Biochemist: The target is the FDX-ACB domain of the phenylalanine--tRNA ligase beta subunit from Prochlorococcus marinus: PTVPYMERDIALIHSKKYSSLEIMGLIKKTGRPLLEKVELIDRYEGSSMPEDEISQAFRIRYRDAKKTLVEKDINPIHEKIRNALKEKIKAELR

The starting binder is a 118-residue nanobody: EVQLVESGGGLVQPGGSLRLSCAASGYTSSIFYTGWYRQAPGKGREFVAAIYISGSTRYADSVKGRFTISRDNSKNTVYLQMNSLRAEDTAVYYCAAFDVDNLRNLYWGQGTQVTVSS

In silico complex, binder last:
Amino acid sequence: PTVPYMERDIALIHSKKYSSLEIMGLIKKTGRPLLEKVELIDRYEGSSMPEDEISQAFRIRYRDAKKTLVEKDINPIHEKIRNALKEKIKAELR
Amino acid sequence: EVQLVESGGGLVQPGGSLRLSCAASGYTSSIFYTGWYRQAPGKGREFVAAIYISGSTRYADSVKGRFTISRDNSKNTVYLQMNSLRAEDTAVYYCAAFDVDNLRNLYWGQGTQVTVSS
Repeated sequence: PTVPYMERDIALIHSKKYSSLEIMGLIKKTGRPLLEKVELIDRYEGSSMPEDEISQAFRIRYRDAKKTLVEKDINPIHEKIRNALKEKIKAELR
Repeated sequence: EVQLVESGGGLVQPGGSLRLSCAASGYTSSIFYTGWYRQAPGKGREFVAAIYISGSTRYADSVKGRFTISRDNSKNTVYLQMNSLRAEDTAVYYCAAFDVDNLRNLYWGQGTQVTVSS
């Protein structure tokens, strides 16, 4: 039997110069050890966006093989990911 | 479900100033980002300035240093202060608001005319 996971979504607006792979890489690196996977769940580009910016949303799965996680286990890592996106990608988070 | 009303347009001489207002009503808690756009006769609509819910701002290069976007949350109103106006700023100015859940859901105002002429 598998330990349950928890999921959280992050949506952001960022410069087109950062690829989805770069952003997912930063999320994965920052999300250790509890991050199990991250996937792109939405992408929007349109002329109504500020120049050279796009919106993307990512779903993050958190799991510990030996423990059922609760919010207080995840919140620090999730906030660390959000801060890394703001600082390194210069993202506006939704 | 969100209504936007622009005001403050008018006729002004080159070098003058105008302050545009974009008053939002309805389900305003869904707004993530509010922006100003303009359309001159015979041209496409272009981005002017935006303010995110975070307070961060963006400006088109053509208006940097002359225009300032700001927000008064108590009035659900976004302002565009336009200084040092030039003839090329003549356009209909539109306010747009973007939904926090889906940026494809755009709400547009009816527009307000700004004319810069001697």

Where do they meet?

Structural biologist: On target strands carrying A11 to I13, D42 to Y44, E53 and S55, and loops spanning S48 to E51 and E92 to R94. Numbering is sequential along each chain, with no antibody scheme. All structures and outcomes here are computed rather than measured.

Biochemist: In the binder's CDR2, Y52 rests against target I13 and E92 and hydrogen-bonds to E53. Does binding rise after Y52R?

Structural biologist: No, it is predicted to fall. The variant cannot be placed reliably, but I infer that a positive charge, even near glutamates, is a poor exchange for the ring's packing.

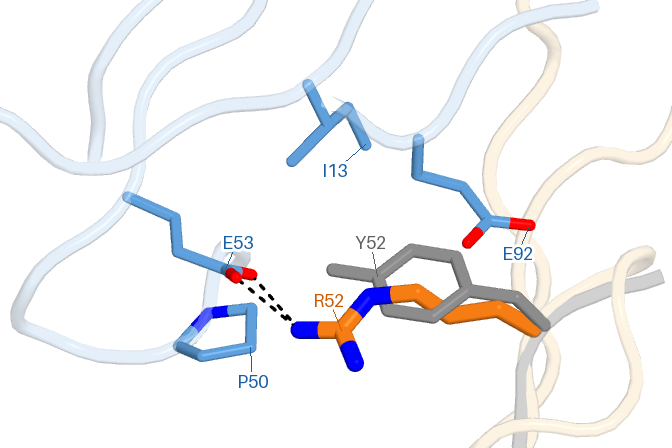
Y52R beside target I13, P50, E53 and E92, with the old side chain gray, the new one orange and target residues blue. Here and below, any dashes link polar atoms that lie close in one sampled model; some don't hold up in repeat predictions, and the text doesn't count them.

Biochemist: V100 in CDR3 only grazes target R94. Is V100T an improvement or a regression?

Structural biologist: Neither; predicted binding is on par, so it is not kept. T100 makes a backbone hydrogen bond with target R94, and binder F47 reaches target E51, without evident benefit.

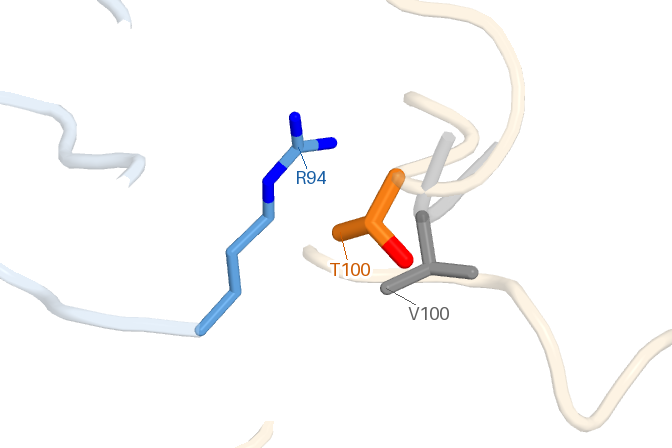
V100T beside target R94.

Biochemist: F32 in CDR1 lies against target I13, E92, L93 and R94. Up, down or flat for F32V?

Structural biologist: Flat in the prediction, and F32 stays. Valine retains only target I13, and binder R58 loses its salt bridge to target E92. Binder V100 now meets target A11, which may partly compensate.

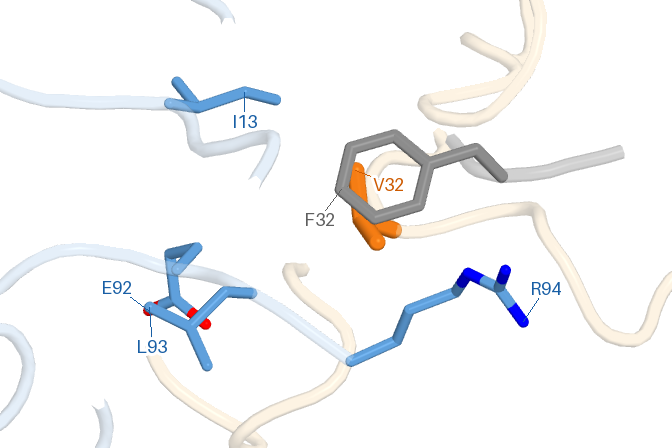
F32V with target I13, E92, L93 and R94.

Biochemist: R58 in CDR2 leans on target P50 and forms salt bridges with E53 and E92, while binder V100 skims target R94. How does R58G/V100N affect the bound state?

Structural biologist: It is predicted to be destabilised, with no dependable geometry. Removing arginine from an acidic patch is a plausible cause, though the substitutions are not separated.

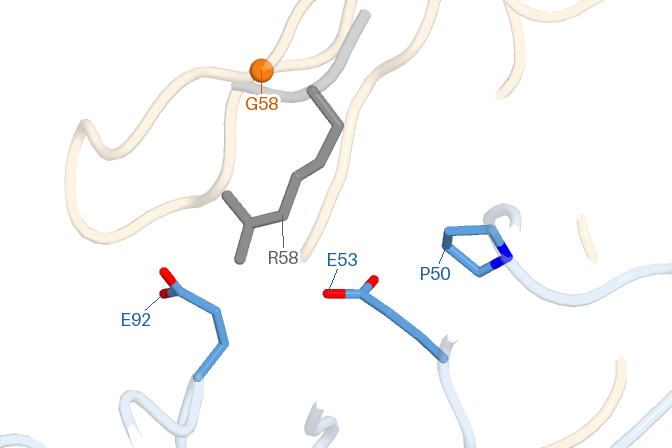
R58G with target P50, E53 and E92.

Biochemist: What is the verdict on F32D, replacing the ring that spans target I13 and E92 to R94?

Structural biologist: Unfavourable; computed binding goes down. The new contacts are uncertain. Since valine is tolerated, the likely trouble is a negative charge between the target's hydrophobic I13 and acidic E92.

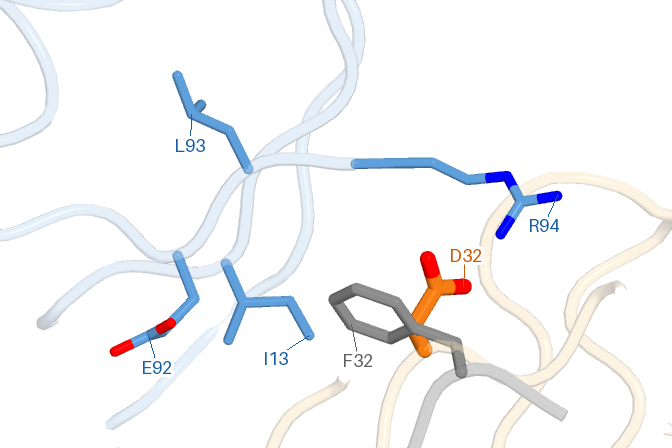
F32D with target I13, E92, L93 and R94.

Biochemist: Y33 in CDR1 hydrogen-bonds to the target's S48 backbone and sits against P50, while L103 in CDR3 brushes target Y44 and S55. Does Y33V/L103H raise binding?

Structural biologist: No, predicted binding stays about level, and neither substitution is kept. The variant's placement is too uncertain for contacts to explain this.

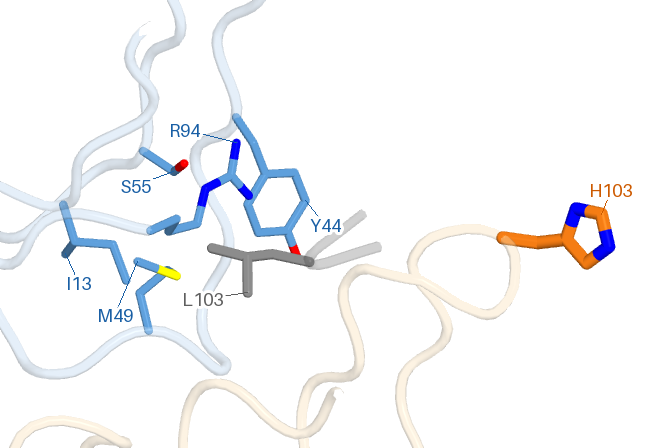
L103H, with the variant laid onto the earlier design's pose, near target I13, Y44, M49, S55 and R94.

Biochemist: Binder F32 and Y52 both touch target I13 and E92, and Y52 also bonds to target E53. Is F32Y/Y52N a step forward or back?

Structural biologist: A step back in predicted binding, without a trustworthy arrangement. Losing the ring at 52 would fit the Y52R result, but the added hydroxyl at 32 could also contribute.

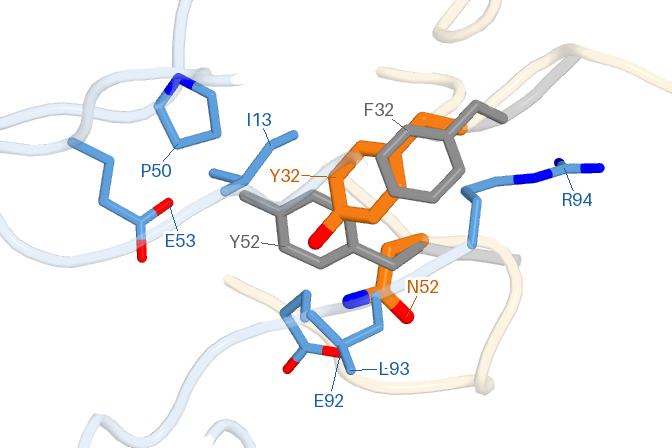
F32Y/Y52N among target I13, P50, E53 and E92 to R94.

Biochemist: N102 in CDR3 has no consistent target contact. Which way does N102D move binding?

Structural biologist: Down, by the prediction, so the starting design remains the current lead. No reliable contacts are available to explain it; extra negative charge may be unwelcome near an acidic site.

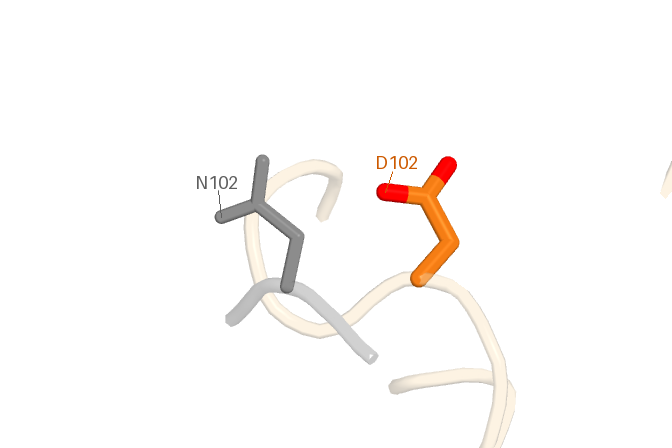
N102D, with the variant laid onto the earlier design's pose and no target residue close enough to draw.

Biochemist: Binder Y33 bonds to the target's S48 backbone and contacts P50. What does Y33F do to the bound state?

Structural biologist: It is predicted to be greatly stabilised, and this becomes the current lead. F33 gives up the hydrogen bond but keeps target P50 and adds I13. Binder F32 also reaches target A11, and binder R58 meets target E51. Burying a hydroxyl means stripping away its water, so a purely nonpolar ring may suit this patch better.

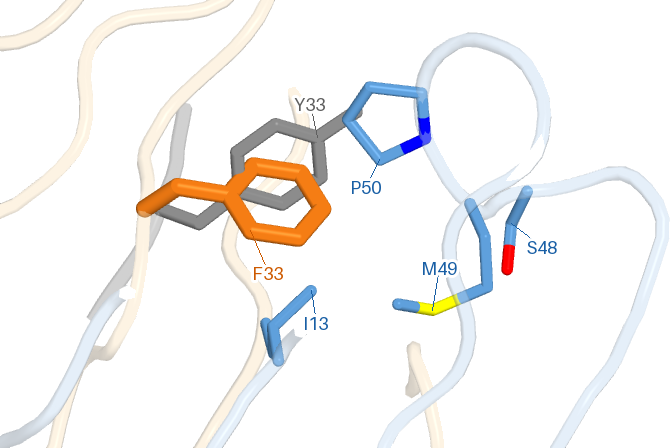
Y33F with target I13, S48, M49 and P50.

Biochemist: Binder F33 now touches target I13 and P50, while binder R58 contacts target P50 and E51 and pairs with E53 and E92. Your verdict on F33T/R58K?

Structural biologist: Unfavourable; expected binding drops. T33 keeps only target I13, K58 trades the salt bridges for a hydrogen bond to the target's E51 backbone, and binder F32 leaves target A11 to I13. Either reduced packing or lost charge pairing could be responsible.

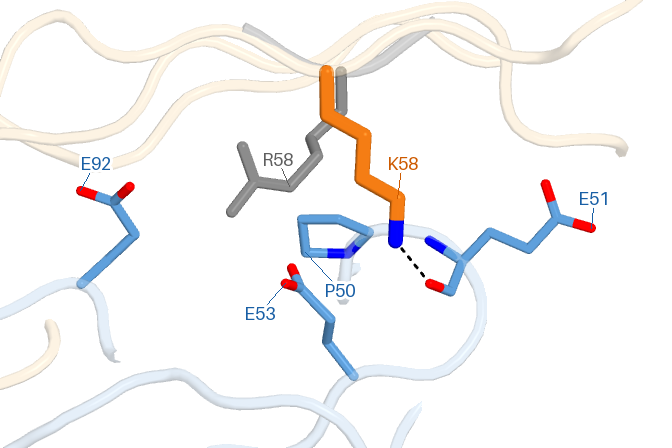
R58K with target P50, E51, E53 and E92.

Biochemist: S54 in CDR2 hydrogen-bonds to target E92. Does binding increase with S54L?

Structural biologist: No, modelled binding decreases. Leucine merely brushes target L93 and has no hydroxyl to offer the carboxylate, so it probably sacrifices a useful bond for little packing.

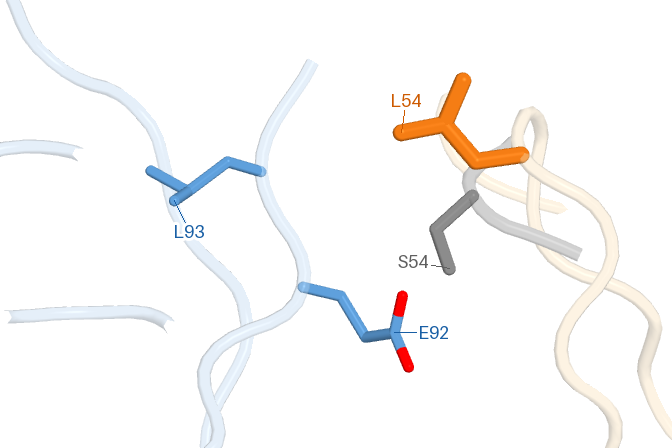
S54L beside target E92 and L93.

Biochemist: Binder S56, like S54, hydrogen-bonds to target E92. Is S54N/S56M an improvement or a regression?

Structural biologist: A large predicted regression, with no well-defined placement. I suspect that small hydroxyl side chains fit around this glutamate in a way that larger ones cannot.

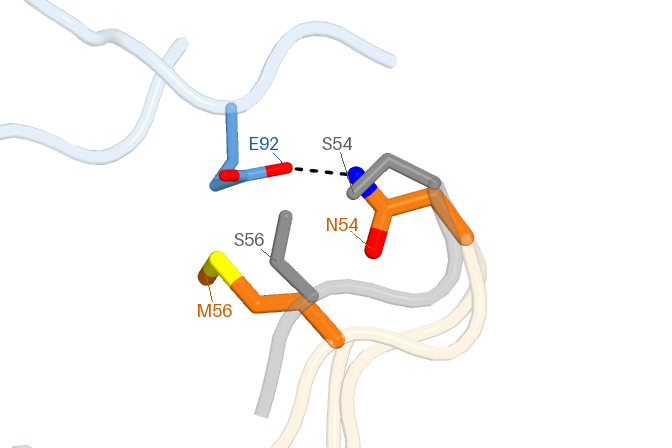
S54N/S56M beside target E92.

Biochemist: In the current lead, L103 lies against target D42. Up, down or flat for L103Y?

Structural biologist: Flat, as computed, so leucine stays. Tyrosine keeps target D42 and extends to A57, but the added contact apparently brings little.

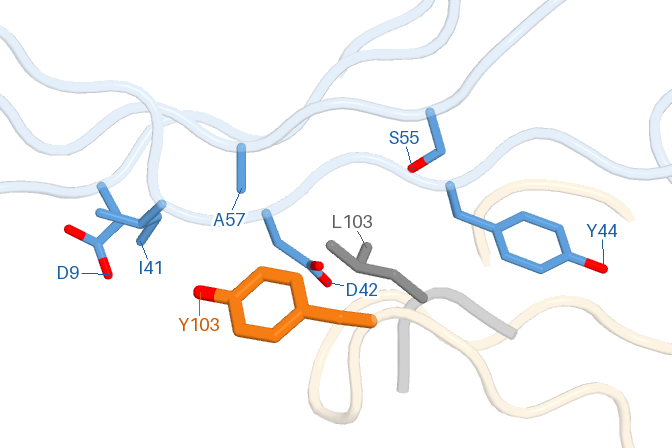
L103Y among target D9, I41, D42, Y44, S55 and A57.

Biochemist: S29 in CDR1 makes a backbone hydrogen bond with target R94. How does the bound state respond to S29N?

Structural biologist: Its predicted stability is essentially unaltered, and S29 stays. N29 has no lasting contact, while binder F33 gains target M49 and binder A50 gains target P50, possibly offsetting the loss.

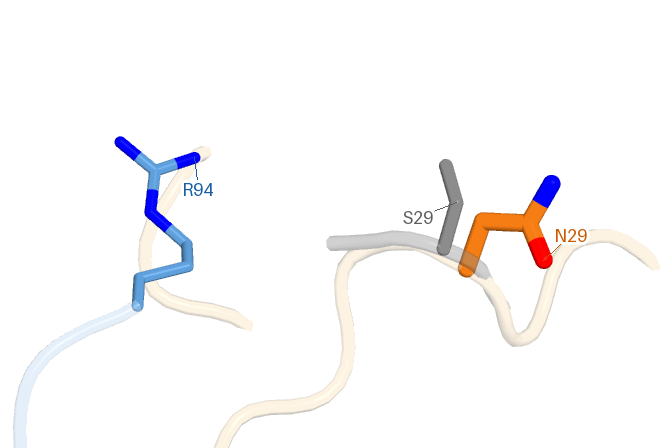
S29N beside target R94.

Biochemist: I53 in CDR2 rests on target R94, and D101 in CDR3 has no regular partner on the target. How do you judge I53Y/D101P?

Structural biologist: Favourable; predicted binding goes up, and both substitutions enter the current lead. Y53 still rests on target R94, and P101 remains unengaged. Binder I31 gains a backbone hydrogen bond with target R94, binder F33 meets target M49, and binder R58 forms a salt bridge with target E51. Proline may stiffen the loop while removing a negative charge, or tyrosine may suit the arginine better; their contributions are not isolated.

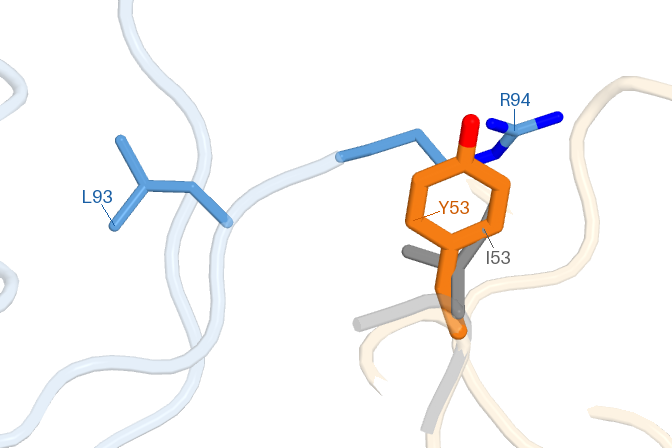
I53Y beside target L93 and R94.

Biochemist: In CDR3, F98 nestles against target I13, Y44, M49 and S55, and V100 against target R94. Does binding rise after F98S/V100T?

Structural biologist: Yes, it is predicted to rise sharply, making this the current lead. Neither new residue holds a steady contact, but the binder shifts. Its P101 now lies on target A11 to I13, and its L103 covers target I13, Y44 and M49. Binder S30 replaces S29 and I31 in backbone bonding to target R94, and framework D61 gains a backbone bond with target E51, though binder F32 loses target A11.

Perhaps removing the bulky ring lets CDR3 settle differently. V100T alone is neutral in the starting design, but that does not exclude a role here.

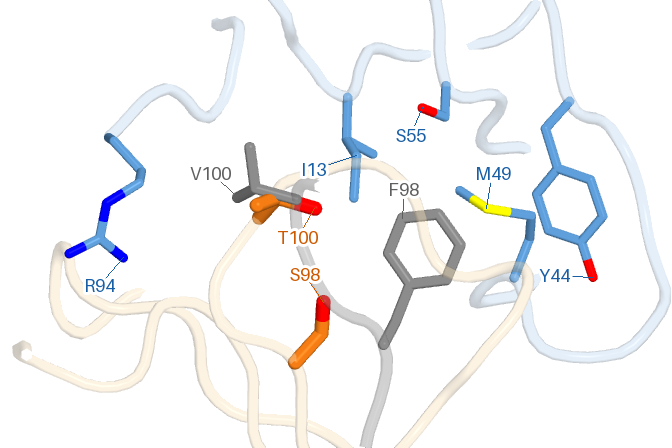
F98S/V100T with target I13, Y44, M49, S55 and R94.

Biochemist: Binder Y52 contacts target I13 and E92 and bonds to E53. Binder L103, besides its new packing, has a backbone hydrogen bond with target S48. Is Y52W/L103F an advance or a setback?

Structural biologist: A large setback in predicted binding. Both larger rings retain their packing partners and add target P50, but those hydrogen bonds disappear. Binder R58, D61 and P101 also lose contacts with target P50, E51 and L12, respectively. Extra bulk at either position may disturb a close fit.

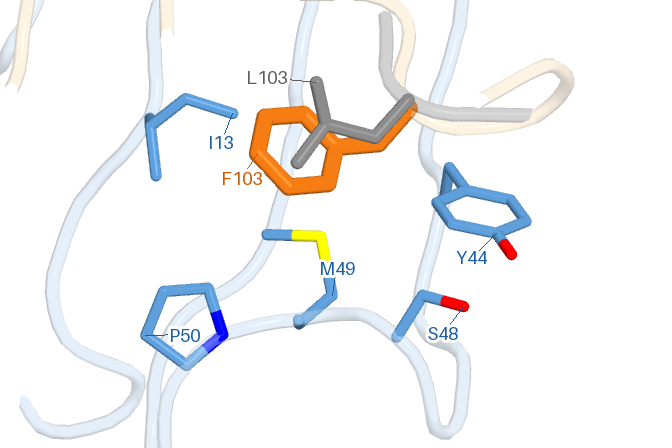
L103F with target I13, Y44, S48, M49 and P50.

Biochemist: Binder S56 bonds to target E92, while binder P101 covers target A11 to I13 and makes a backbone hydrogen bond with S55. Up, down or flat for S56A/P101V?

Structural biologist: Far down, in the prediction. A56 scarcely reaches target E92, and V101 only skims target R94. Binder S30 and D99 lose their backbone bonds to that arginine, and new packing by binder F33, F47 and A50 does not compensate. The missing hydroxyl, a looser CDR3 or both could explain it.

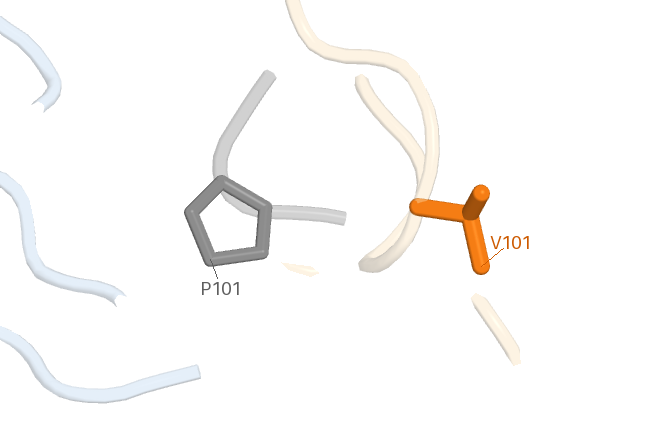
P101V, with the old binder laid onto the new pose and no target residue close enough to draw.

Biochemist: Which design comes out best overall?

Structural biologist: The one carrying Y33F/I53Y/F98S/V100T/D101P. Its predicted binding is far better than the starting design's, and its interface is modelled with confidence: EVQLVESGGGLVQPGGSLRLSCAASGYTSSIFFTGWYRQAPGKGREFVAAIYYSGSTRYADSVKGRFTISRDNSKNTVYLQMNSLRAEDTAVYYCAASDTPNLRNLYWGQGTQVTVSS

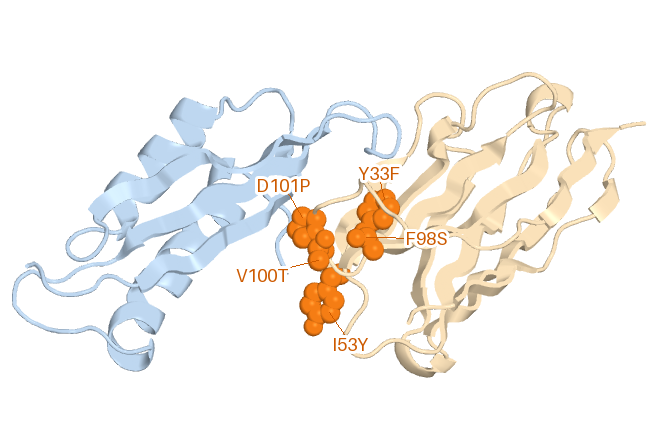
The whole final complex, with the target pale blue, the binder pale orange and side chains that differ from the start as orange spheres.

Biochemist: What does this target want from a binder?

Structural biologist: The predictions favour nonpolar cover over target I13, Y44, M49 and P50, supplied by binder F32, F33, F47, P101 and L103. Phenylalanine at 33 has the clearest individual support, while 32 also tolerates valine. Proline at 101 and a small residue at 98 look useful, but their gains come paired with Y53 and T100, respectively.

Around that patch, they favour partners for the target's acids: binder Y52 for target E53, the small hydroxyls of binder S54 and S56 for target E92, and binder R58 for both. Binder R104 pairs with target D42, and binder Y37 bonds to target S48, though neither position is varied.

They disfavour aspartate at binder positions 32 and 102, leucine at 54, and every variant that replaces Y52, S56, R58 or P101, although most of those carry a second substitution. Be wary of enlarging side chains just to add contact: here, extra packing at the expense of hydrogen bonds around positions 52 and 103 comes with much weaker predicted binding.